Interviewer: The target is a helix-turn-helix transcriptional regulator from Halobacteriales: MSDSSERLEVWCAGEEWCPITTTATLVGKKWHPVIVHRLLDGGPSGFNELKDDVDGISSKVLSDSLEDLQEKGLVAREVISEQPFRVHYSLTDRGASLEPVIAAMAEWGAEHLRAPEQ

The starting binder is a nanobody: ELQLVESGGGLVQAGGSLTVSCAASGRIPSNSLMGWSRQAPGKERELVAGILDNGLTNYADSVKGRFTISRDNAKNTLYLQMNSLKPEDTAMYYCAAADPGGDYHSLLSDADYWGQGTQVTVSG

A model of the two together, with the target as the first chain:
């Protein structure tokens, strides 16, 4: 237990805790990594700004994704003005700590997955 | 899929009061902005009041101090209490929900759901 300063060597089977499946549960929706990446890159944003910047996402899907990211503690929704009221979304510290994960996804995808033909 | 139905409109004398209601057919999303707009004959639709998911409210200058917006999440119902009514308040009143919402001035452009409206007529 106290010797676990390094990442655990786990065989992710059965009911035991697994860091791979746990992480996949946090980021395992199509749009979650893209939204986190956008907030890492562009900082706090309003809903319409996010919708315009995440190409192809619908308002419904973006709304559901932001709600789920909030429930998972990765995104915060903050009122930034009261009269008139305005709302921004930002990454929590936990959400921002996903940066190496998002970078690894992008690097592996760029290396091994074929870009669409132009 | 979410349907909004307004009710409670009618004829009222100037200086009187009226409450209009908006019932939602299902769960209102947690990040939603709800509000009321109105359209008088020959005029553009205008935003009257908005209420954010945390209870924060905004009002048009023409109704501030006279109208009160509230929401009852347990009943999936939005209310507009209208006091000190004037003939200028005569309009069709529309309930709206934006999912998601957040910016008061964007409610009309962002609304995903609208009701068919309820008529309020204020006579002198």
């Amino acid at each position: 237990m106290s010797d676990s300063s390094e990442r655990l060597e786990v065989w992710c089977a059965g009911e035991e805790w697994c860091p791979i499946t746990t992480t996949a549960t946090l980021v395992g929706k199509k749009w979650h990594p893209v939204i986190v990446h956008r907030l890492l890159d562009g900082g706090p944003s309003g809903f319409n700004e996010l919708k315009d910047d995440v190409d192809g996402i619908s308002s419904k899907v973006l709304s559901d994704s932001l709600e789920d990211l909030q429930e998972k503690g990765l995104v915060a929704r903050e009122v930034i003005s009261e009269q008139p009221f305005r709302v921004h979304y930002s990454l929590t510290d936990r959400g921002a700590s996903l940066e190496p994960v998002i970078a690894a996804m992008a690097e592996w995808g760029a290396e091994h997955l074929r870009a669409p033909e132009q | 899929e979410l349907q909004l139905v307004e009710s409670g409109g009618g004829l009222v004398q100037a200086g009187g009061s009226l409450t209009v209601s908006c019932a939602a057919s299902g769960r209102i999303p947690s990040n939603s902005l709800m509000g009321w707009s109105r359209q008088a004959p020959g005029k553009e639709r205008e935003l009257v009041a908005g209420i954010l998911d945390n209870g924060l409210t905004n009002y048009a200058d023409s109704v501030k101090g006279r109208f009160t917006i509230s929401r009852d999440n347990a009943k999936n119902t939005l209310y507009l209490q209208m006091n000190s009514l004037k003939p200028e308040d005569t309009a069709m009143y529309y309930c709206a929900a934006a999912d998601p919402g957040g910016d008061y001035h964007s409610l009309l452009s962002d609304a995903d759901y609208w009701g068919q409206g309820t008529q309020v007529t204020v006579s002198g």

Where do they meet?

Designer: Numbering each chain sequentially, the site spans the target's E82 to F85 loop, neighbouring strand residues such as R77 and V87, and helical residues including F47, S63 and E67. All three binder CDRs take part. Every structure and binding effect here is predicted, not measured.

Interviewer: How does the CDR3 edit P100G rate: helpful, harmful or neutral?

Designer: It is predicted to help greatly. Proline rests against target F47 and S63, whereas glycine's backbone hydrogen-bonds to target R77 and Y89. Removing the ring probably frees the backbone to reach them. Binder D112 also gains a hydrogen bond to target S59. This candidate becomes the running best.

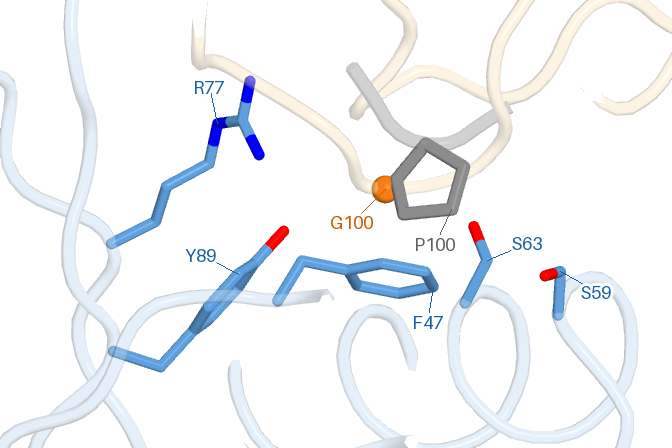
P100G near target F47, S63, R77 and Y89, with the old side chain gray, the new orange and target residues blue. Each close-up shows one of several predicted models, with close polar atoms joined by dashes; the text goes by what most predictions agree on, which may be fewer bonds.

Interviewer: Is binding preserved, improved or reduced by N58Q in CDR2?

Designer: Roughly preserved, in the prediction. Asparagine hydrogen-bonds to target Q83 and the backbone of E82 and F85. Glutamine keeps only the F85 bond but lies against the same loop, so a longer amide seems tolerable. The running best stands.

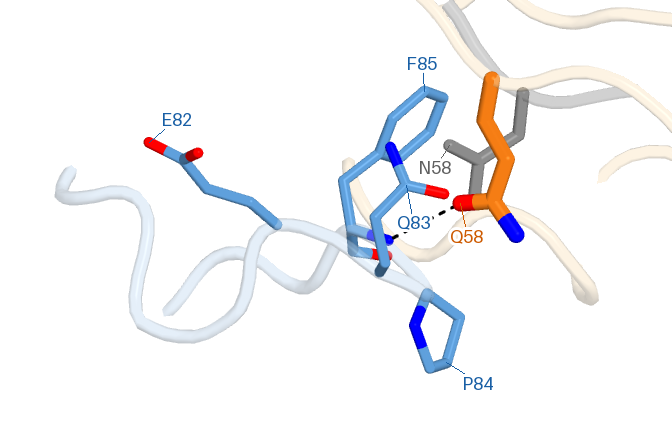
N58Q beside target E82 to F85.

Interviewer: What is the expected outcome of L52R in CDR2?

Designer: Probably much weaker binding. Leucine sits against target F85 and V87, and the arginine candidate cannot be placed reliably. That hydrophobic patch likely disfavors a long, charged side chain.

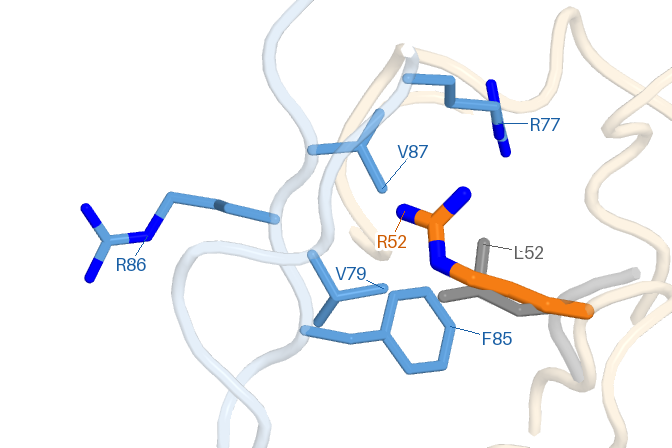
L52R laid onto the earlier pose, near target F85 and V87.

Interviewer: Do S32T and Y104V make the binder stick better?

Designer: No, predicted binding is far worse, with no convincing complex. S32 in CDR1 has no lasting target contact, while Y104 in CDR3 covers target P84 and F85 and pairs with the F85 backbone. Losing its ring may matter, but the edits aren't separated.

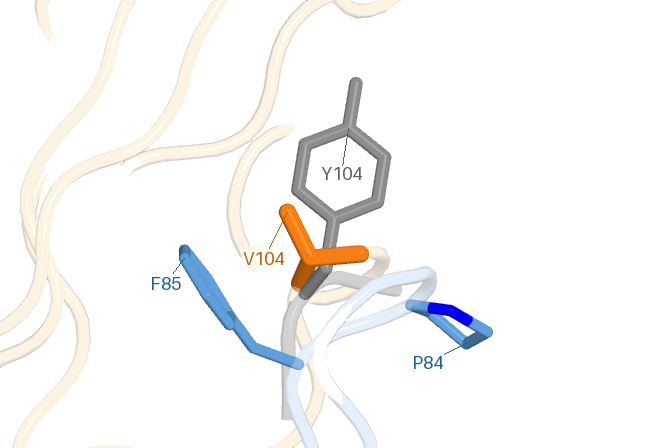
Y104V beside target P84 and F85.

Interviewer: Which way does binding move with N58F and D103V?

Designer: Sharply downward, as modelled, leaving the binding mode uncertain. D103 in CDR3 lies against target R86 and hydrogen-bonds to the V87 backbone. Neither new side chain can hydrogen-bond like its predecessor, so either could be responsible.

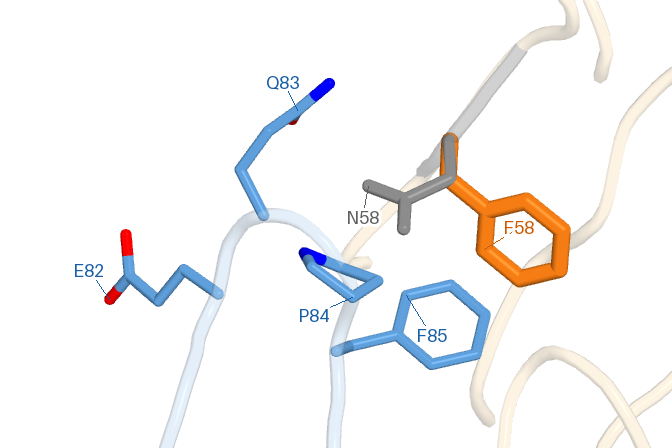
N58F laid onto the earlier pose, beside target E82 to F85.

Interviewer: How would you rate N58I alone?

Designer: It hurts badly in the prediction, and no dependable pose emerges. Isoleucine is branched and nonpolar, so it presumably cannot replace the amide's bonds to the target loop.

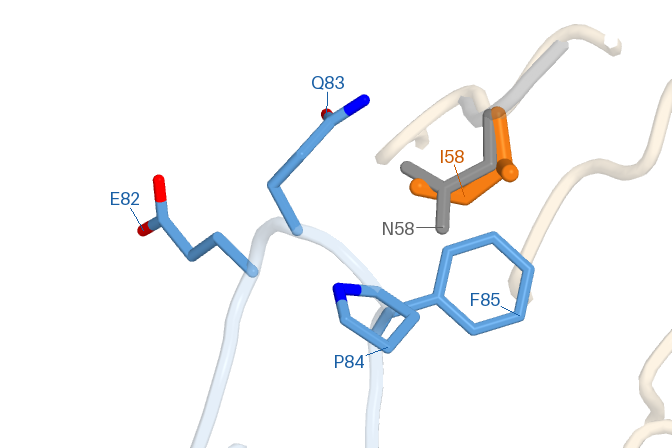
N58I laid onto the earlier pose, beside target E82 to F85.

Interviewer: Does D103P preserve, improve or reduce binding?

Designer: It greatly reduces predicted binding, and the binder's placement becomes unclear. Proline lacks the carboxylate that accepts a hydrogen bond from the target's V87 backbone, and it may also distort CDR3.

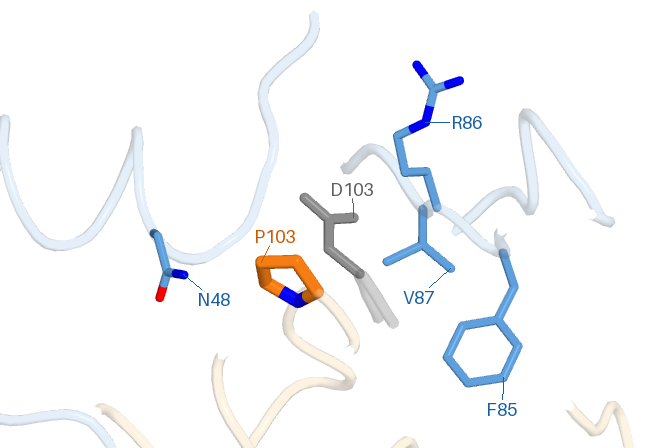
D103P laid onto the earlier pose, near target R86 and V87.

Interviewer: What should we expect from N31Y with N58I?

Designer: Probably far weaker binding, without a trustworthy pose. N31 in CDR1 hydrogen-bonds to target Q70 and touches R77. Since N58I is damaging alone, this says little about the tyrosine.

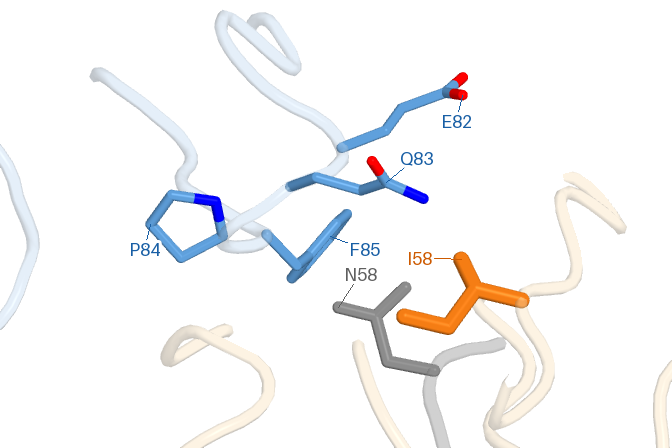
N58I near target E82 to F85.

Interviewer: Do Y104D and L107D, both in CDR3, tighten binding?

Designer: No, computed binding is much worse. D104 forms a salt bridge with target R86 but gives up tyrosine's contacts with P84 and F85, and binder N58 loses hydrogen bonds to that loop. Binder position 107 has no consistent target contact either way. The salt bridge apparently cannot offset the pair's costs.

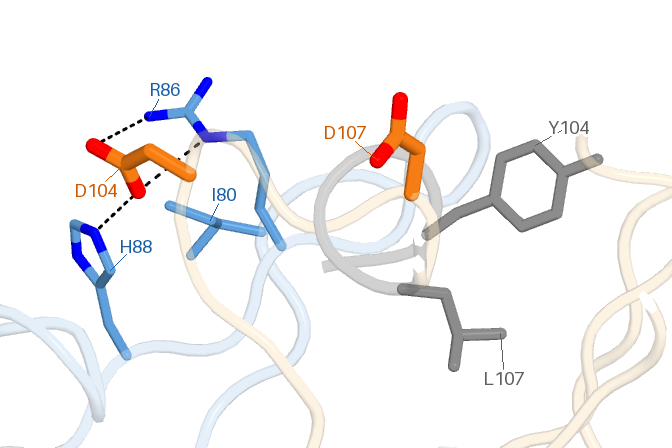
Y104D and L107D near target I80, R86 and H88, with the old binder laid onto the new pose.

Interviewer: In which direction does G102F, in CDR3, take binding?

Designer: Steeply downward, by prediction. Phenylalanine reaches target F47 and N48, but glycine's backbone bond to target R86 disappears, as do those from binder G100 and G101 to target R77. The ring probably pushes this glycine stretch out of position.

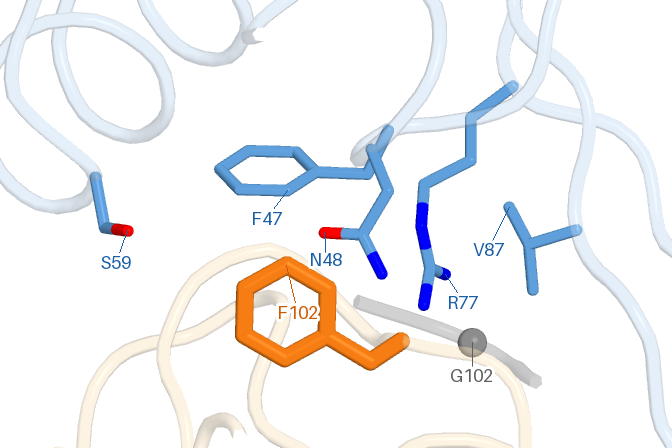
G102F near target F47, N48 and R77.

Interviewer: Does L56K in CDR2 help, hurt or make no difference?

Designer: It is predicted to hurt severely, with no credible bound arrangement. Leucine contacts target E82 and F85. Lysine might seem a partner for that glutamate, but nonpolar packing appears more valuable here.

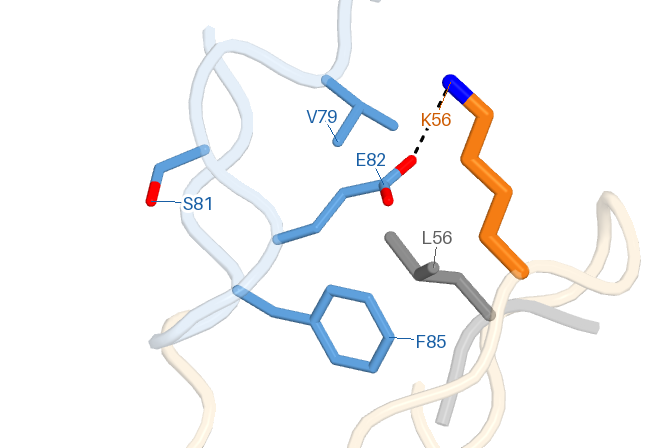
L56K near target E82 and F85.

Interviewer: Is binding preserved, improved or reduced with Y104Q and D112Y in CDR3?

Designer: Reduced, as modelled. Q104 keeps the contacts with target P84 and F85 and adds a hydrogen bond to the F85 backbone. Y112 touches target S59 but loses aspartate's hydrogen bond there. Binder N58, G100 and D110 also lose hydrogen bonds, and neither edit can be blamed alone.

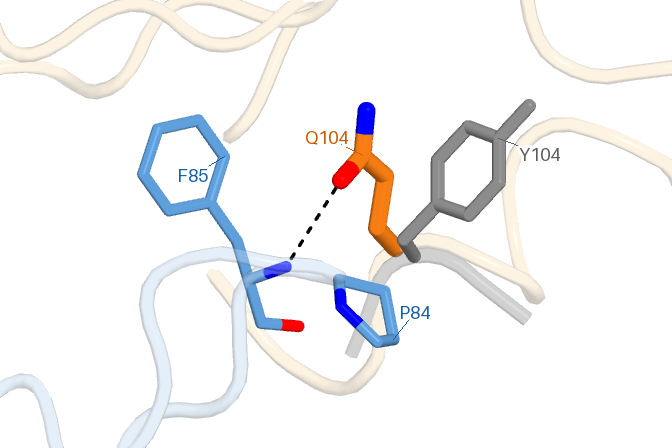
Y104Q beside target P84 and F85.

Interviewer: What is the expected outcome of S30R with D99M?

Designer: Probably improved binding. In CDR1, R30 keeps the backbone bond to target E67 but loses serine's side-chain bond. In CDR3, M99 lies against target S59 and K60, where aspartate touches S59 and S63. A less negative binder may suit the surface around target E67, though neither edit is isolated. Both join P100G in the running best.

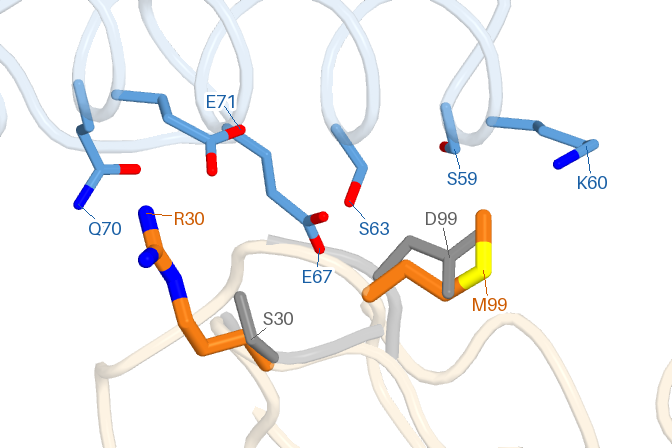
D99M and S30R near target S59, K60, S63 and E67.

Interviewer: Do L33W and G50L make that candidate stick better?

Designer: No, predicted binding is far poorer, and no clear pose results. L33 in CDR1 presses on target F85, which G50 in CDR2 only grazes. Enlarging both probably crowds that ring.

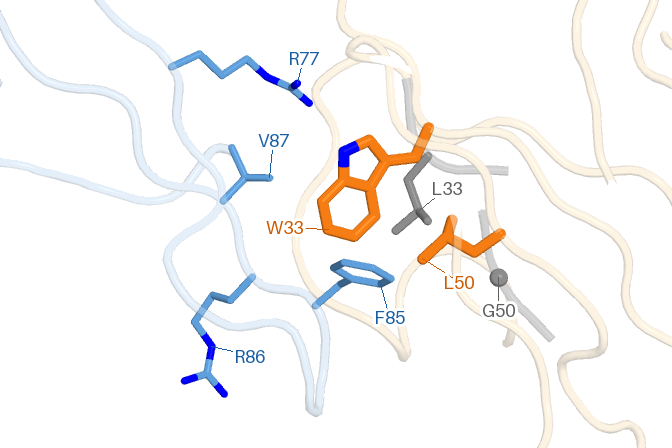
L33W and G50L near target F85, R86 and V87.

Interviewer: Which direction for D103W?

Designer: Strongly downward in the prediction. Tryptophan still lies against target R86 but loses the hydrogen bond to the V87 backbone. Like the proline result, this suggests that the bond matters.

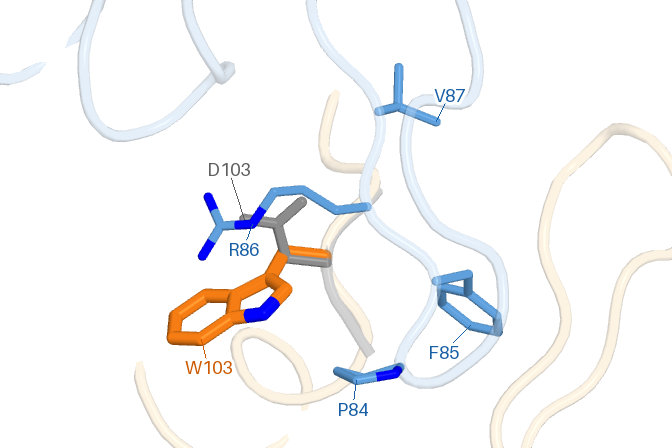
D103W near target R86 and V87.

Interviewer: How does L52I rate?

Designer: About neutral, as computed. Isoleucine keeps the contact with target F85 and loses V87, while binder D53 gains packing against target R77. A similarly sized hydrophobe seems acceptable, but the running best keeps leucine.

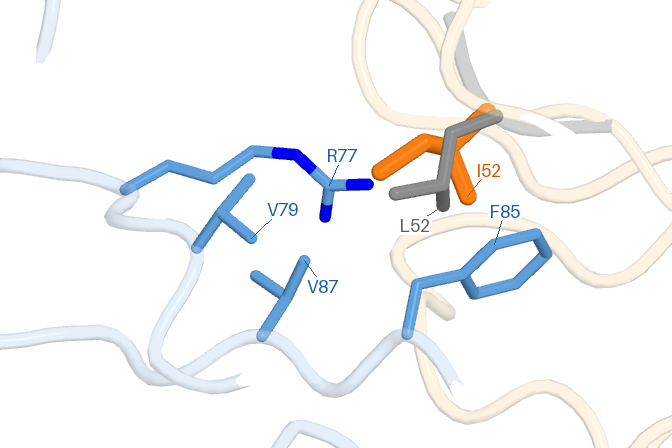
L52I near target R77, F85 and V87.

Interviewer: With R30 and M99 present, does N58I preserve, improve or reduce binding?

Designer: Predicted binding is again greatly reduced, with no reliable placement. Those edits apparently cannot make up for asparagine's bonds to the backbone of target E82 and F85.

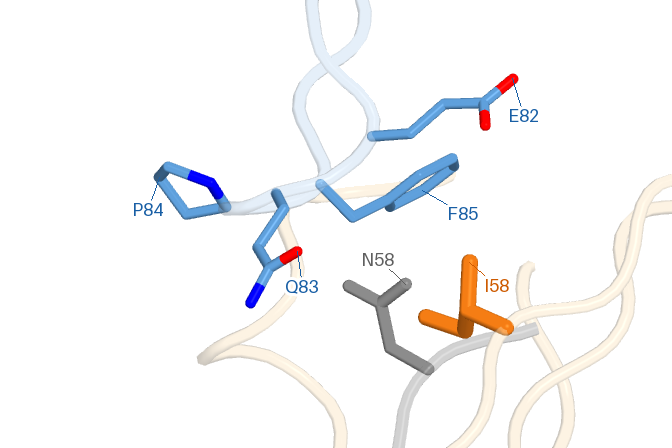
N58I beside target E82 to F85.

Interviewer: What do you expect from D53Q with N58Y, both in CDR2?

Designer: Probably much diminished binding, and the complex is poorly defined. Glutamine lacks the charge for D53's salt bridge with target R77, and tyrosine replaces a small amide with a bulky ring. Either could contribute.

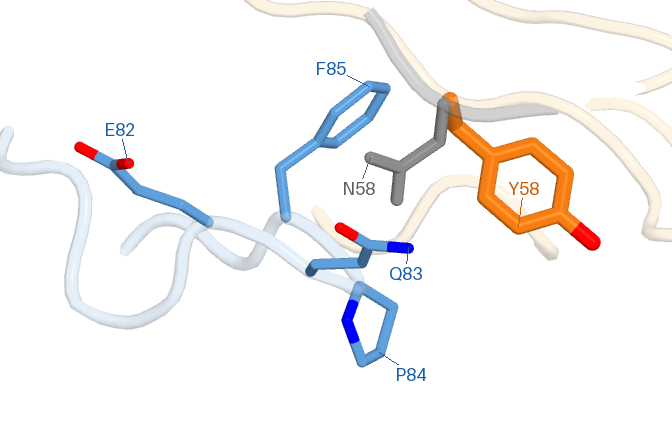
N58Y laid onto the earlier pose, beside target E82 to F85.

Interviewer: Which candidate is best overall?

Designer: The one carrying S30R, D99M and P100G. It is predicted to bind far better than the start, with moderate confidence in its interface. Its sequence is: ELQLVESGGGLVQAGGSLTVSCAASGRIPRNSLMGWSRQAPGKERELVAGILDNGLTNYADSVKGRFTISRDNAKNTLYLQMNSLKPEDTAMYYCAAAMGGGDYHSLLSDADYWGQGTQVTVSG

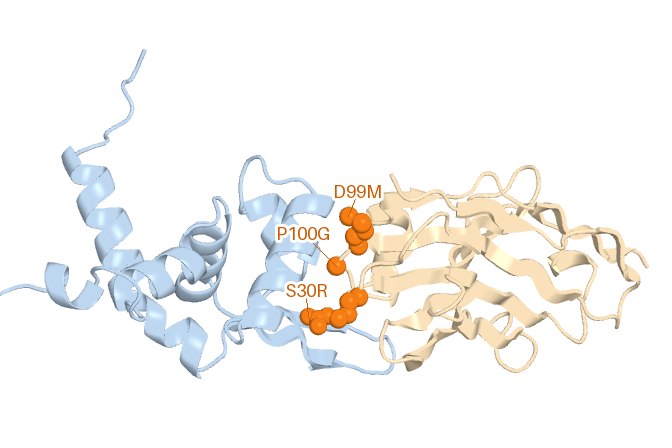
The whole final complex, with the target pale blue, the binder pale orange and side chains that differ from the start as orange spheres.

Interviewer: What does this target want from a binder?

Designer: The predictions favor surrounding target F85 with binder L33, L56, Y104 and leucine or isoleucine at 52, plus an amide at 58 to hydrogen-bond with the target loop. In CDR3, they favor glycines from 100 to 102, whose backbone meets the target's strands, and aspartate at 103.

The favored candidate also has R30 and M99, supported only as a pair, and salt bridges from binder R27 and D53 to target E67 and R77, respectively.

The predictions argue against positive charge at binder 52 or 56, isoleucine at 58, proline at 100, a large ring at 102, proline or tryptophan at 103, and enlarging 33 and 50 together.